# Fitting a nanobody to an alpha amylase C-terminal domain

How does a binder cover a surface where oily side chains lie close to charged ones? It must match the nonpolar parts in shape while leaving the charges access to water or a partner. That is the problem at this site on an alpha amylase C-terminal domain-containing protein from Streptomyces ipomoeae.

Target sequence: WQDGWKCQHAWPEIMRMVAFRNATRGESVANWWDNGGDAIAFGRGSKGYVAINHESSSLSRTYQTSLPAGTYCNVQNNTTVTVNGSGQFTATLGSNTALAIYAGKSSC

Starting nanobody: QVQLQESGGGLVQAGGSLRLSCAASGNIDDDDWMGWYRQAPGKEREFVAGILDGTPNYADSVKGRFTISRDNAKNTVYLQMNSLKPEDTAVYYCAAFVIYEIFKYWGQGTQVTVSS

Predicted complex (target, then binder):
């Protein structure tokens, strides 16, 4: 492949992060977590939450968010995530995987 | 790819101030997260401060003393450290999270030493 940046930069996962960014624009950072290394998670106000695991092993966590209770589409893998009444959800992220959910996207 | 180059570390007396800089090169946008971590001798690396869309976030231990800011024209993030304490002695690392790549980049670190 030559420098065909459009083909490489049109990955569905990247395109879905555009929607996340637009839906959460202007919201403050909330509910920060990181492991001091290559795993990080944080929310954008009550509008979205993102978690990244770039470690070599899988990571299972219960994440705290400020999202309303309900079902959300994880746009990174097209599965659904349920946020409970306390604003929490549990997810397992494999090595080099991510999760992104945002208000207004309850089904994939 | 993003590369991060830190500068501004050094030796300073307790109560003094120091400003760290981290210049980013490569494909980084105004809405990508940038921030600082630190690692003191014998301790794990810990979050210090970050900034996203002009909105800063701080660890409790530095609130009111440290200020993070970003110059988007230069793709440079700054950490203004005031009222420094010996406990702030650490290697300070710049980090960037590029949202569209879903990837976190690290700088090489700069030493800050606060003498009593």
């Amino acid at each position: 492949w030559q420098d065909g940046w459009k083909c490489q930069h049109a990955w569905p996962e990247i395109m879905r992060m555009v929607a996340f960014r637009n839906a959460t624009r202007g919201e403050s950072v909330a509910n920060w977590w990181d492991n001091g290394g290559d795993a990080i998670a944080f929310g954008r106000g009550s509008k979205g939450y993102v978690a990244i695991n770039h470690e070599s092993s899988s990571l299972s966590r219960t994440y705290q968010t400020s999202l309303p209770a309900g079902t959300y589409c994880n746009v990174q893998n097209n599965t659904t995530v349920t946020v409970n009444g306390s604003g929490q959800f549990t997810a397992t992220l494999g090595s080099n995987t991510a999760l992104a959910i945002y208000a207004g996207k309850s089904s994939c | 790819q993003v590369q991060l180059q830190e500068s501004g570390g050094g030796l300073v007396q307790a109560g003094g101030s120091l400003r760290l800089s981290c210049a980013a090169s490569g494909n980084i946008d105004d809405d990508d997260w940038m921030g600082w971590y630190r690692q003191a001798p014998g301790k794990e690396r810990e979050f210090v401060a970050g900034i996203l869309d002009g909105t800063p976030n701080y660890a409790d231990s530095v609130k009111g003393r440290f200020t993070i800011s970003r110059d988007n024209a230069k793709n440079t993030v700054y950490l203004q450290m005031n009222s420094l304490k010996p406990e702030d002695t650490a290697v300070y690392y710049c980090a960037a999270f590029v949202i569209y790549e879903i990837f976190k980049y690290w700088g090489q670190g700069t030493q800050v030493t606060v003498s009593s």

Every structure and binding effect here is computed, not measured. Residues are numbered sequentially along each chain, without an antibody numbering scheme. All mutations are in the nanobody, and each variant is compared with the template, the best design so far.

## 1. F97K

F97, in CDR3, rests against target I52. Can lysine take its place?

Result: The variant scores far below the template, with no reliable pose. Burying a charge against a nonpolar strand is probably costly.

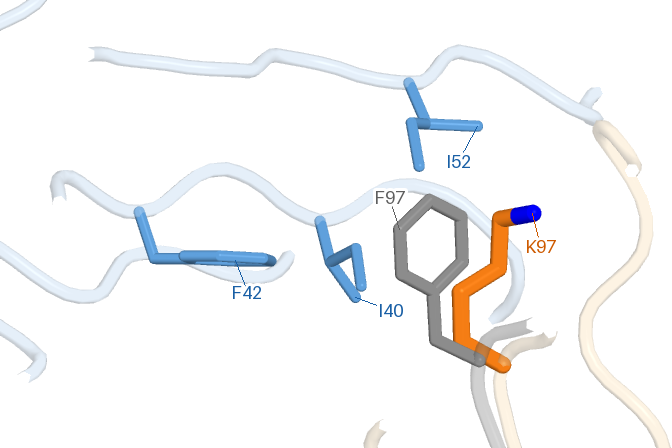
F97K near target I40, F42 and I52, with the old side chain gray, the new one orange and target residues blue. The close-ups each come from a single predicted structure, whose polar contacts are dashed; some don't hold up in repeat predictions, and the text doesn't count them.

## 2. I102L

I102, in CDR3, touches target M17 and I52, and its backbone hydrogen-bonds to target H54. What does moving its branch point do?

Result: Predicted affinity rises, and I102L enters the template. Leucine keeps those contacts and also meets target Q76 and A98, while binder Y37 gains a hydrogen bond to target D34. Branching farther from the backbone may fit this pocket better.

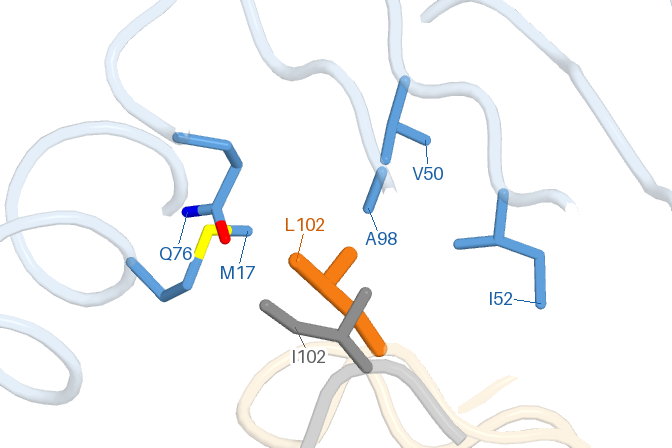
I102L with target M17, I52, Q76 and A98.

## 3. F97R

F97 now lies against target I40, F42 and I52. How does arginine fare there?

Result: The mutation is predicted to be very damaging, and no dependable pose emerges. Like lysine, arginine likely finds nothing on these side chains to offset its charge.

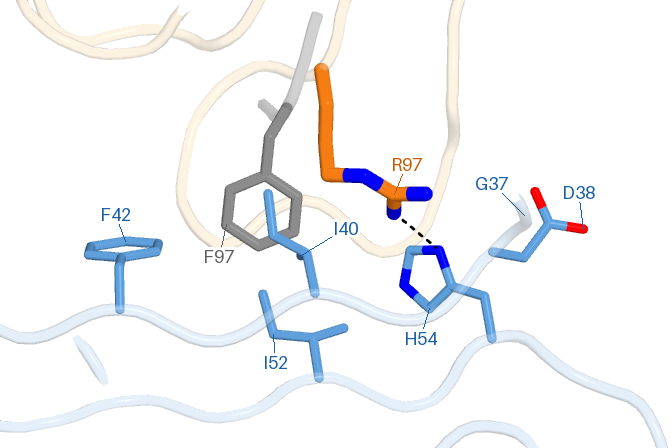
F97R with target I40, F42 and I52.

## 4. F97I

Isoleucine is nonpolar but smaller than phenylalanine. Does it suit the patch of target I40, F42 and I52 that F97 covers?

Result: Predicted binding is weaker. I97 reaches only target I40, binder I99 leaves target M17, and binder Y100 loses its hydrogen bond to target R21. The patch seems to need the ring's breadth as well as its oiliness.

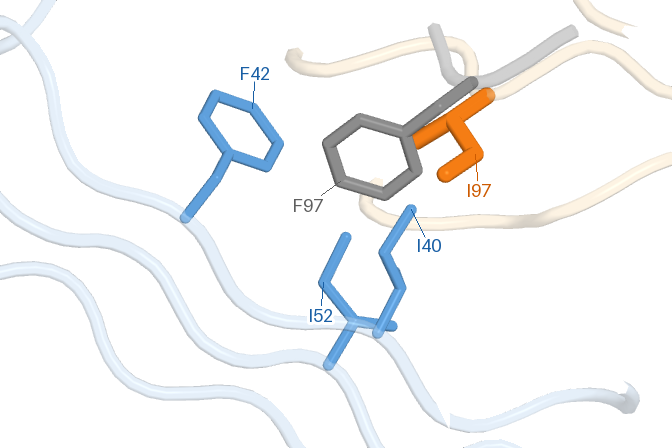
F97I with target I40, F42 and I52.

## 5. F97K and I99F

F97 covers the same patch, while I99, also in CDR3, contacts target M17, F20 and V50. What happens with lysine at 97 and the ring at 99?

Result: The pair scores far below the template and cannot be placed with confidence. F97K alone did the same earlier, so little can be learned about I99F.

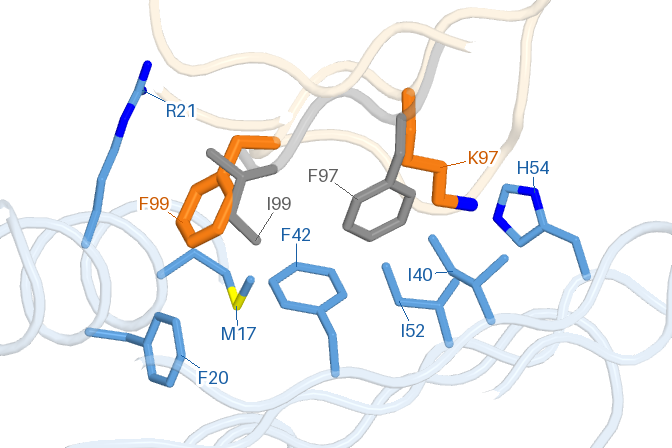
F97K and I99F with target M17, F20, I40 and I52.

## 6. K104L

K104, in CDR3, hydrogen-bonds to the backbone of target G37. How does a side chain unable to make that bond compare?

Result: Predicted affinity rises sharply, and K104L is carried forward. L104 settles against target I40, although binder Y37 loses its bond to target D34. Extending the nonpolar cover over the strand probably outweighs hydrogen bonds that water can replace.

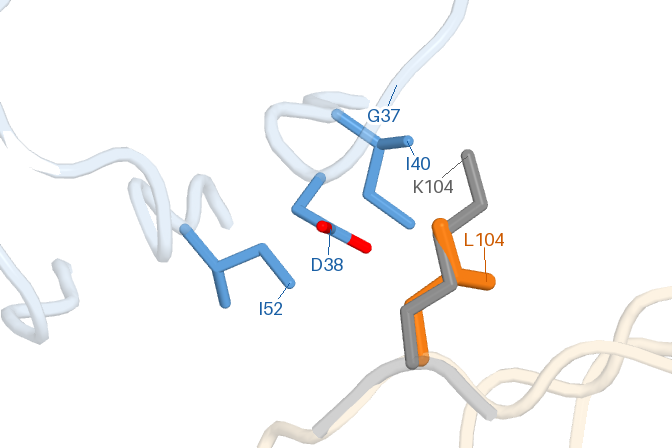
K104L with target G37, D38 and I40.

## 7. N57I and L102I

N57, in CDR2, touches target V29, and L102 sits among target M17, I52, Q76 and A98. What does isoleucine at both positions do?

Result: Predicted binding is much weaker. I57 adds target W32, I102 keeps leucine's partners, and binder R45 trades its hydrogen bond to the backbone of target G36 for simple contact. These changes do not readily explain the drop, and this variant cannot separate the two mutations.

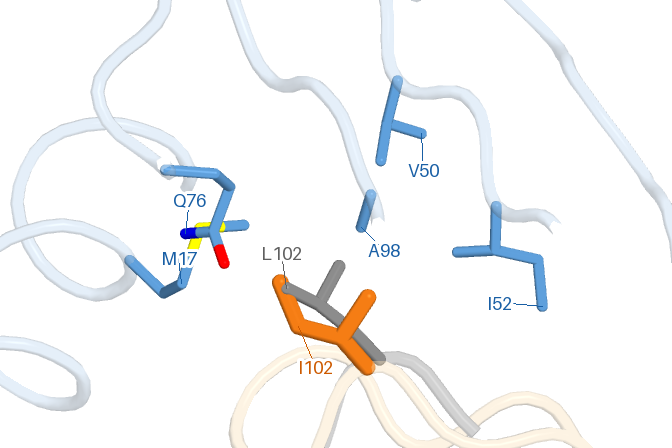
L102I with target M17, I52, Q76 and A98.

## 8. D31S and L52S

D31, in CDR1, forms a salt bridge with target R21. L52, in CDR2, lies against target V29, F42 and R44. Can two serines serve instead?

Result: The pair is predicted to be very harmful. S31 still hydrogen-bonds to target R21, but S52 only grazes target R44, and framework contacts with target G36 and G37 disappear. The lost charge, the lost nonpolar cover or both could be responsible.

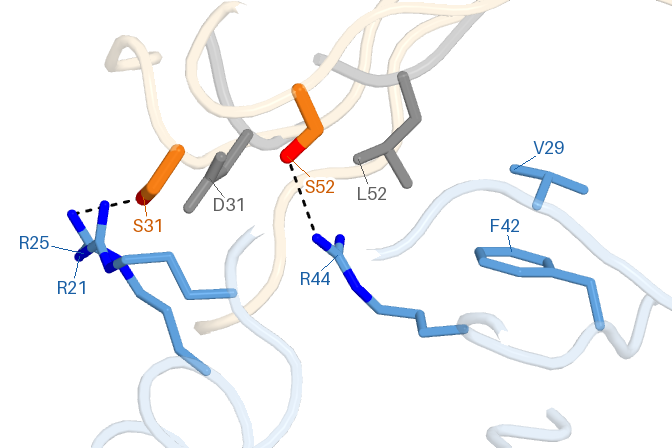
D31S and L52S with target R21, V29, F42 and R44.

## 9. T55I

T55, in CDR2, touches S28 in a target loop. What if an ethyl group replaces its hydroxyl?

Result: The variant scores far below the template. I55 still meets target S28, but binder Y37, R45 and W106 lose contacts with target G36 and G37. A bulky branch next to the backbone may shift how the whole nanobody sits.

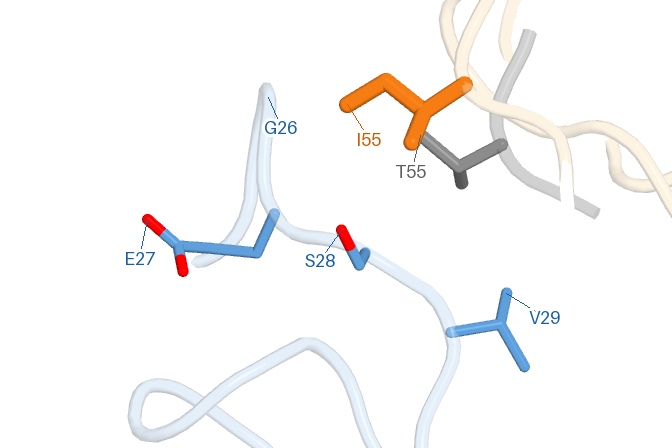
T55I with target S28 and V29.

## 10. L102I

L102 contacts target M17, I52, Q76 and A98. What does the return to isoleucine do on its own?

Result: Predicted affinity falls. Isoleucine has the same partners, including the backbone bond to target H54, so leucine's advantage probably lies in finer details of shape. The drop is smaller than in variant 7, suggesting that N57I added a cost there.

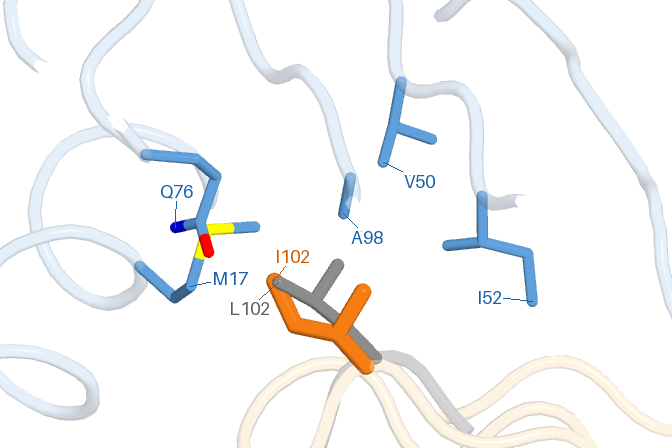
L102I with target M17, V50, I52 and A98.

## 11. L102F

Phenylalanine is larger and flatter than L102. How does it suit the pocket formed by target M17, I52, Q76 and A98?

Result: The mutation is predicted to be severely damaging, leaving no trustworthy pose. The rigid ring may not fit.

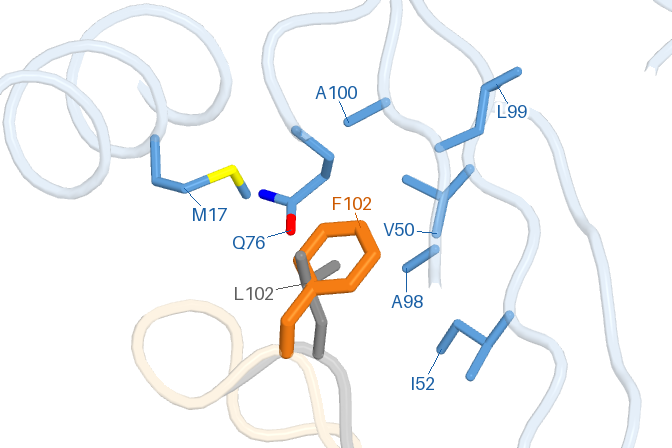
L102F with target M17, I52, Q76 and A98.

## 12. T55S and Y100L

T55 touches target S28. Y100, in CDR3, lies along the target helix at M17, V18 and R21, hydrogen-bonding to the last. What follows when both shrink?

Result: The pair is predicted to be advantageous, and both mutations join the template. S55 adds a hydrogen bond to the backbone of target V29, while L100 keeps the helix contacts without tyrosine's bond. Binder D31 switches its salt bridge from target R21 to R25, and binder I99 gains target V50. Either mutation could supply the benefit.

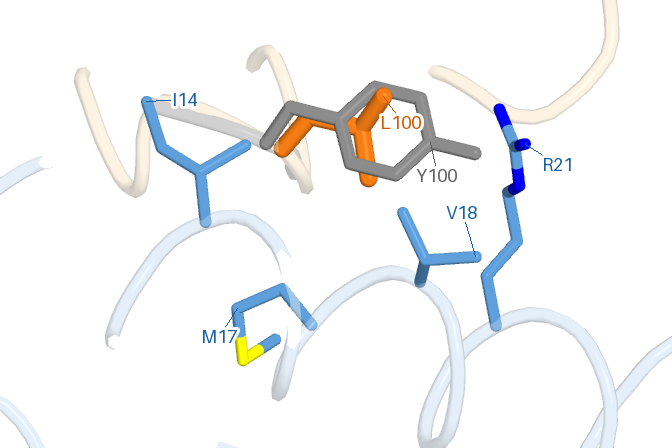
Y100L with target M17, V18 and R21.

## 13. S55M

S55 touches target S28 and bonds to the backbone of target V29. How does a long, flexible side chain compare?

Result: The mutation is predicted to be harmless, scoring about level, and the template keeps serine. M55 loses the hydrogen bond but spreads over target G26, E27 and S28, and binder D31 regains its salt bridge to target R21. These changes may offset one another.

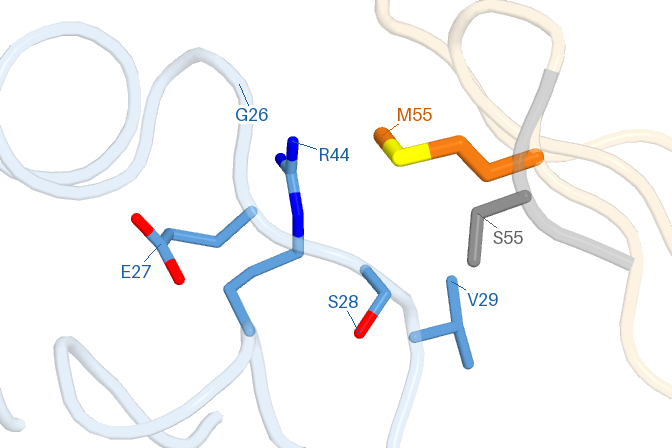
S55M with target G26, E27, S28 and V29.

## 14. S55V

Valine is short and branched. Can it stand in for S55 against target S28 and V29?

Result: Predicted binding is weaker. The hydrogen bond goes and binder N57 leaves target V29, although binder D53 gains a salt bridge to target R44. Since methionine is tolerated while valine and isoleucine are not, branching near the backbone seems more troublesome than size.

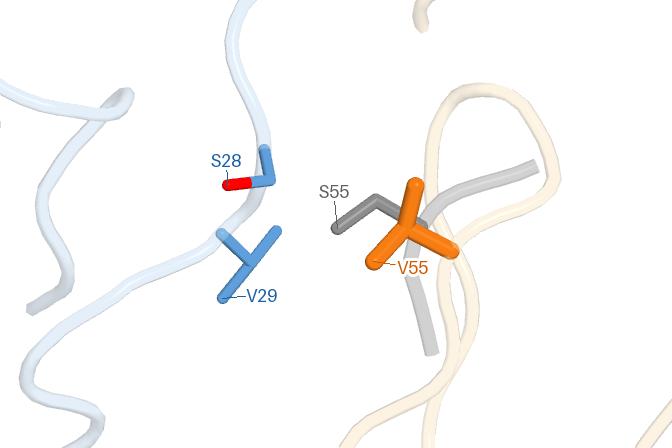
S55V with target S28 and V29.

## 15. L102W

L102 nestles among target M17, I52, Q76 and A98, with its backbone bonded to target H54. What does tryptophan do here?

Result: Predicted affinity falls steeply. W102 additionally reaches target V50 and A100, but the backbone bond is lost and binder I99 leaves target M17, F20 and V50. The large ring probably displaces its own neighbor.

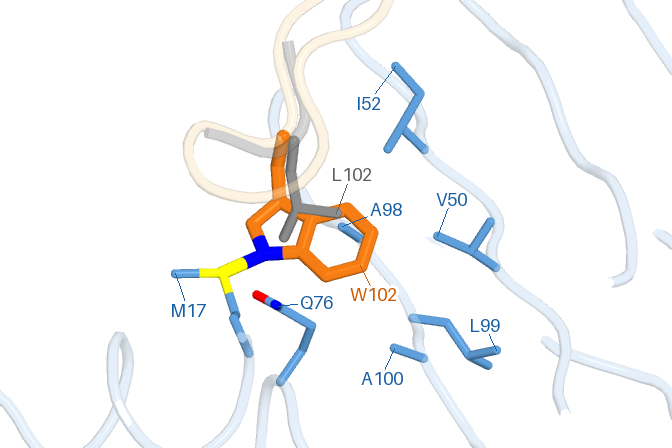
L102W with target M17, V50, I52 and A100.

## 16. W33D

W33, in CDR1, rests against target W32. Can aspartate work here, near target R44?

Result: The variant scores far below the template, with no convincing pose. A short, charged side chain is likely a poor partner for the target's broad aromatic ring.

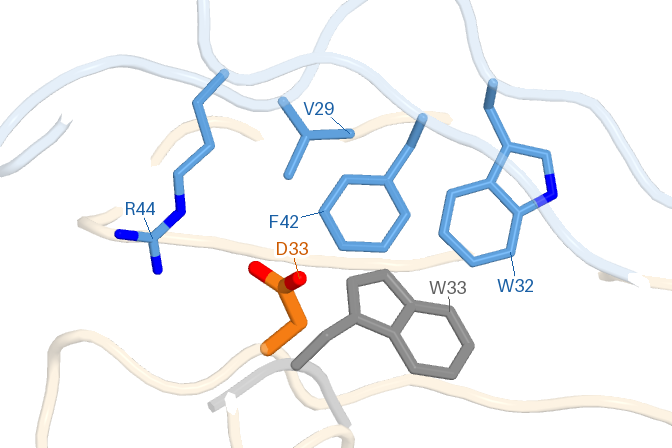
W33D with target W32, F42 and R44.

## 17. W33M and L52D

W33 touches target W32, and L52 contacts target V29, F42 and R44. What do methionine and aspartate make of these surroundings?

Result: The pair is predicted to be very harmful. M33 still meets target W32, and both D52 and binder D53 form salt bridges with target R44. However, position 52 leaves target V29 and F42, and framework contacts with target G36 vanish. Charge pairing may not repay the lost nonpolar cover, though neither mutation is isolated.

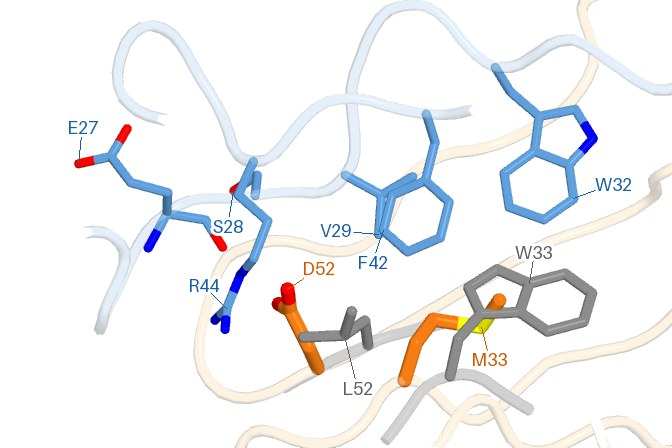
W33M and L52D with target V29, W32, F42 and R44.

## What this target wants

The best design is variant 12, carrying T55S, Y100L, I102L and K104L. It scores far above the starting nanobody, and its interface is predicted with confidence.

Final nanobody: QVQLQESGGGLVQAGGSLRLSCAASGNIDDDDWMGWYRQAPGKEREFVAGILDGSPNYADSVKGRFTISRDNAKNTVYLQMNSLKPEDTAVYYCAAFVILELFLYWGQGTQVTVSS

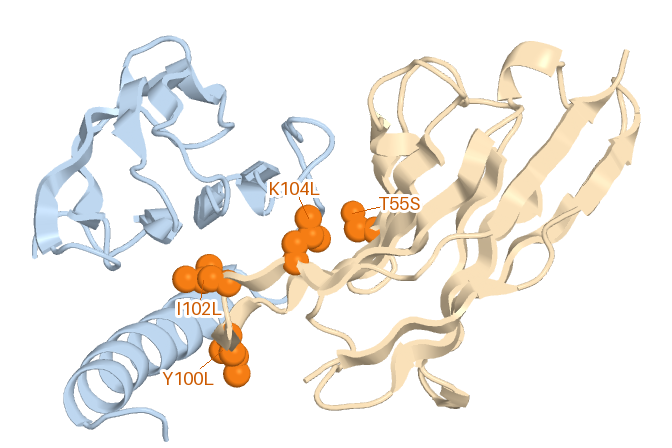
The final complex, with the target pale blue, the binder pale orange and the changed side chains as orange spheres.

The predictions favor a nonpolar CDR3 spanning the target's helix and strands. Phenylalanine at 97 covers target I40, F42, V50 and I52, while binder I99 and L100 lie along the helix. Leucine is preferred at 102, beside target M17 and I52, and at 104, against target I40.

Around this core, the predictions favor keeping binder W33 against target W32, and probably binder L52 against target V29 and F42, although 52 was only changed in pairs. Position 55 does best with an unbranched side chain, serine or methionine. At the rim, binder D29 and D31 pair with target R21 and R25, and framework R45 and W106 hydrogen-bond to the target loop at G36 and D38.

The changes to avoid, on these predictions, are a positive charge or the smaller isoleucine at 97, aromatic rings at 102, aspartate at 33, and valine or isoleucine at 55. Extra contacts or salt bridges are no guarantee of stronger predicted binding when they disturb the fit nearby.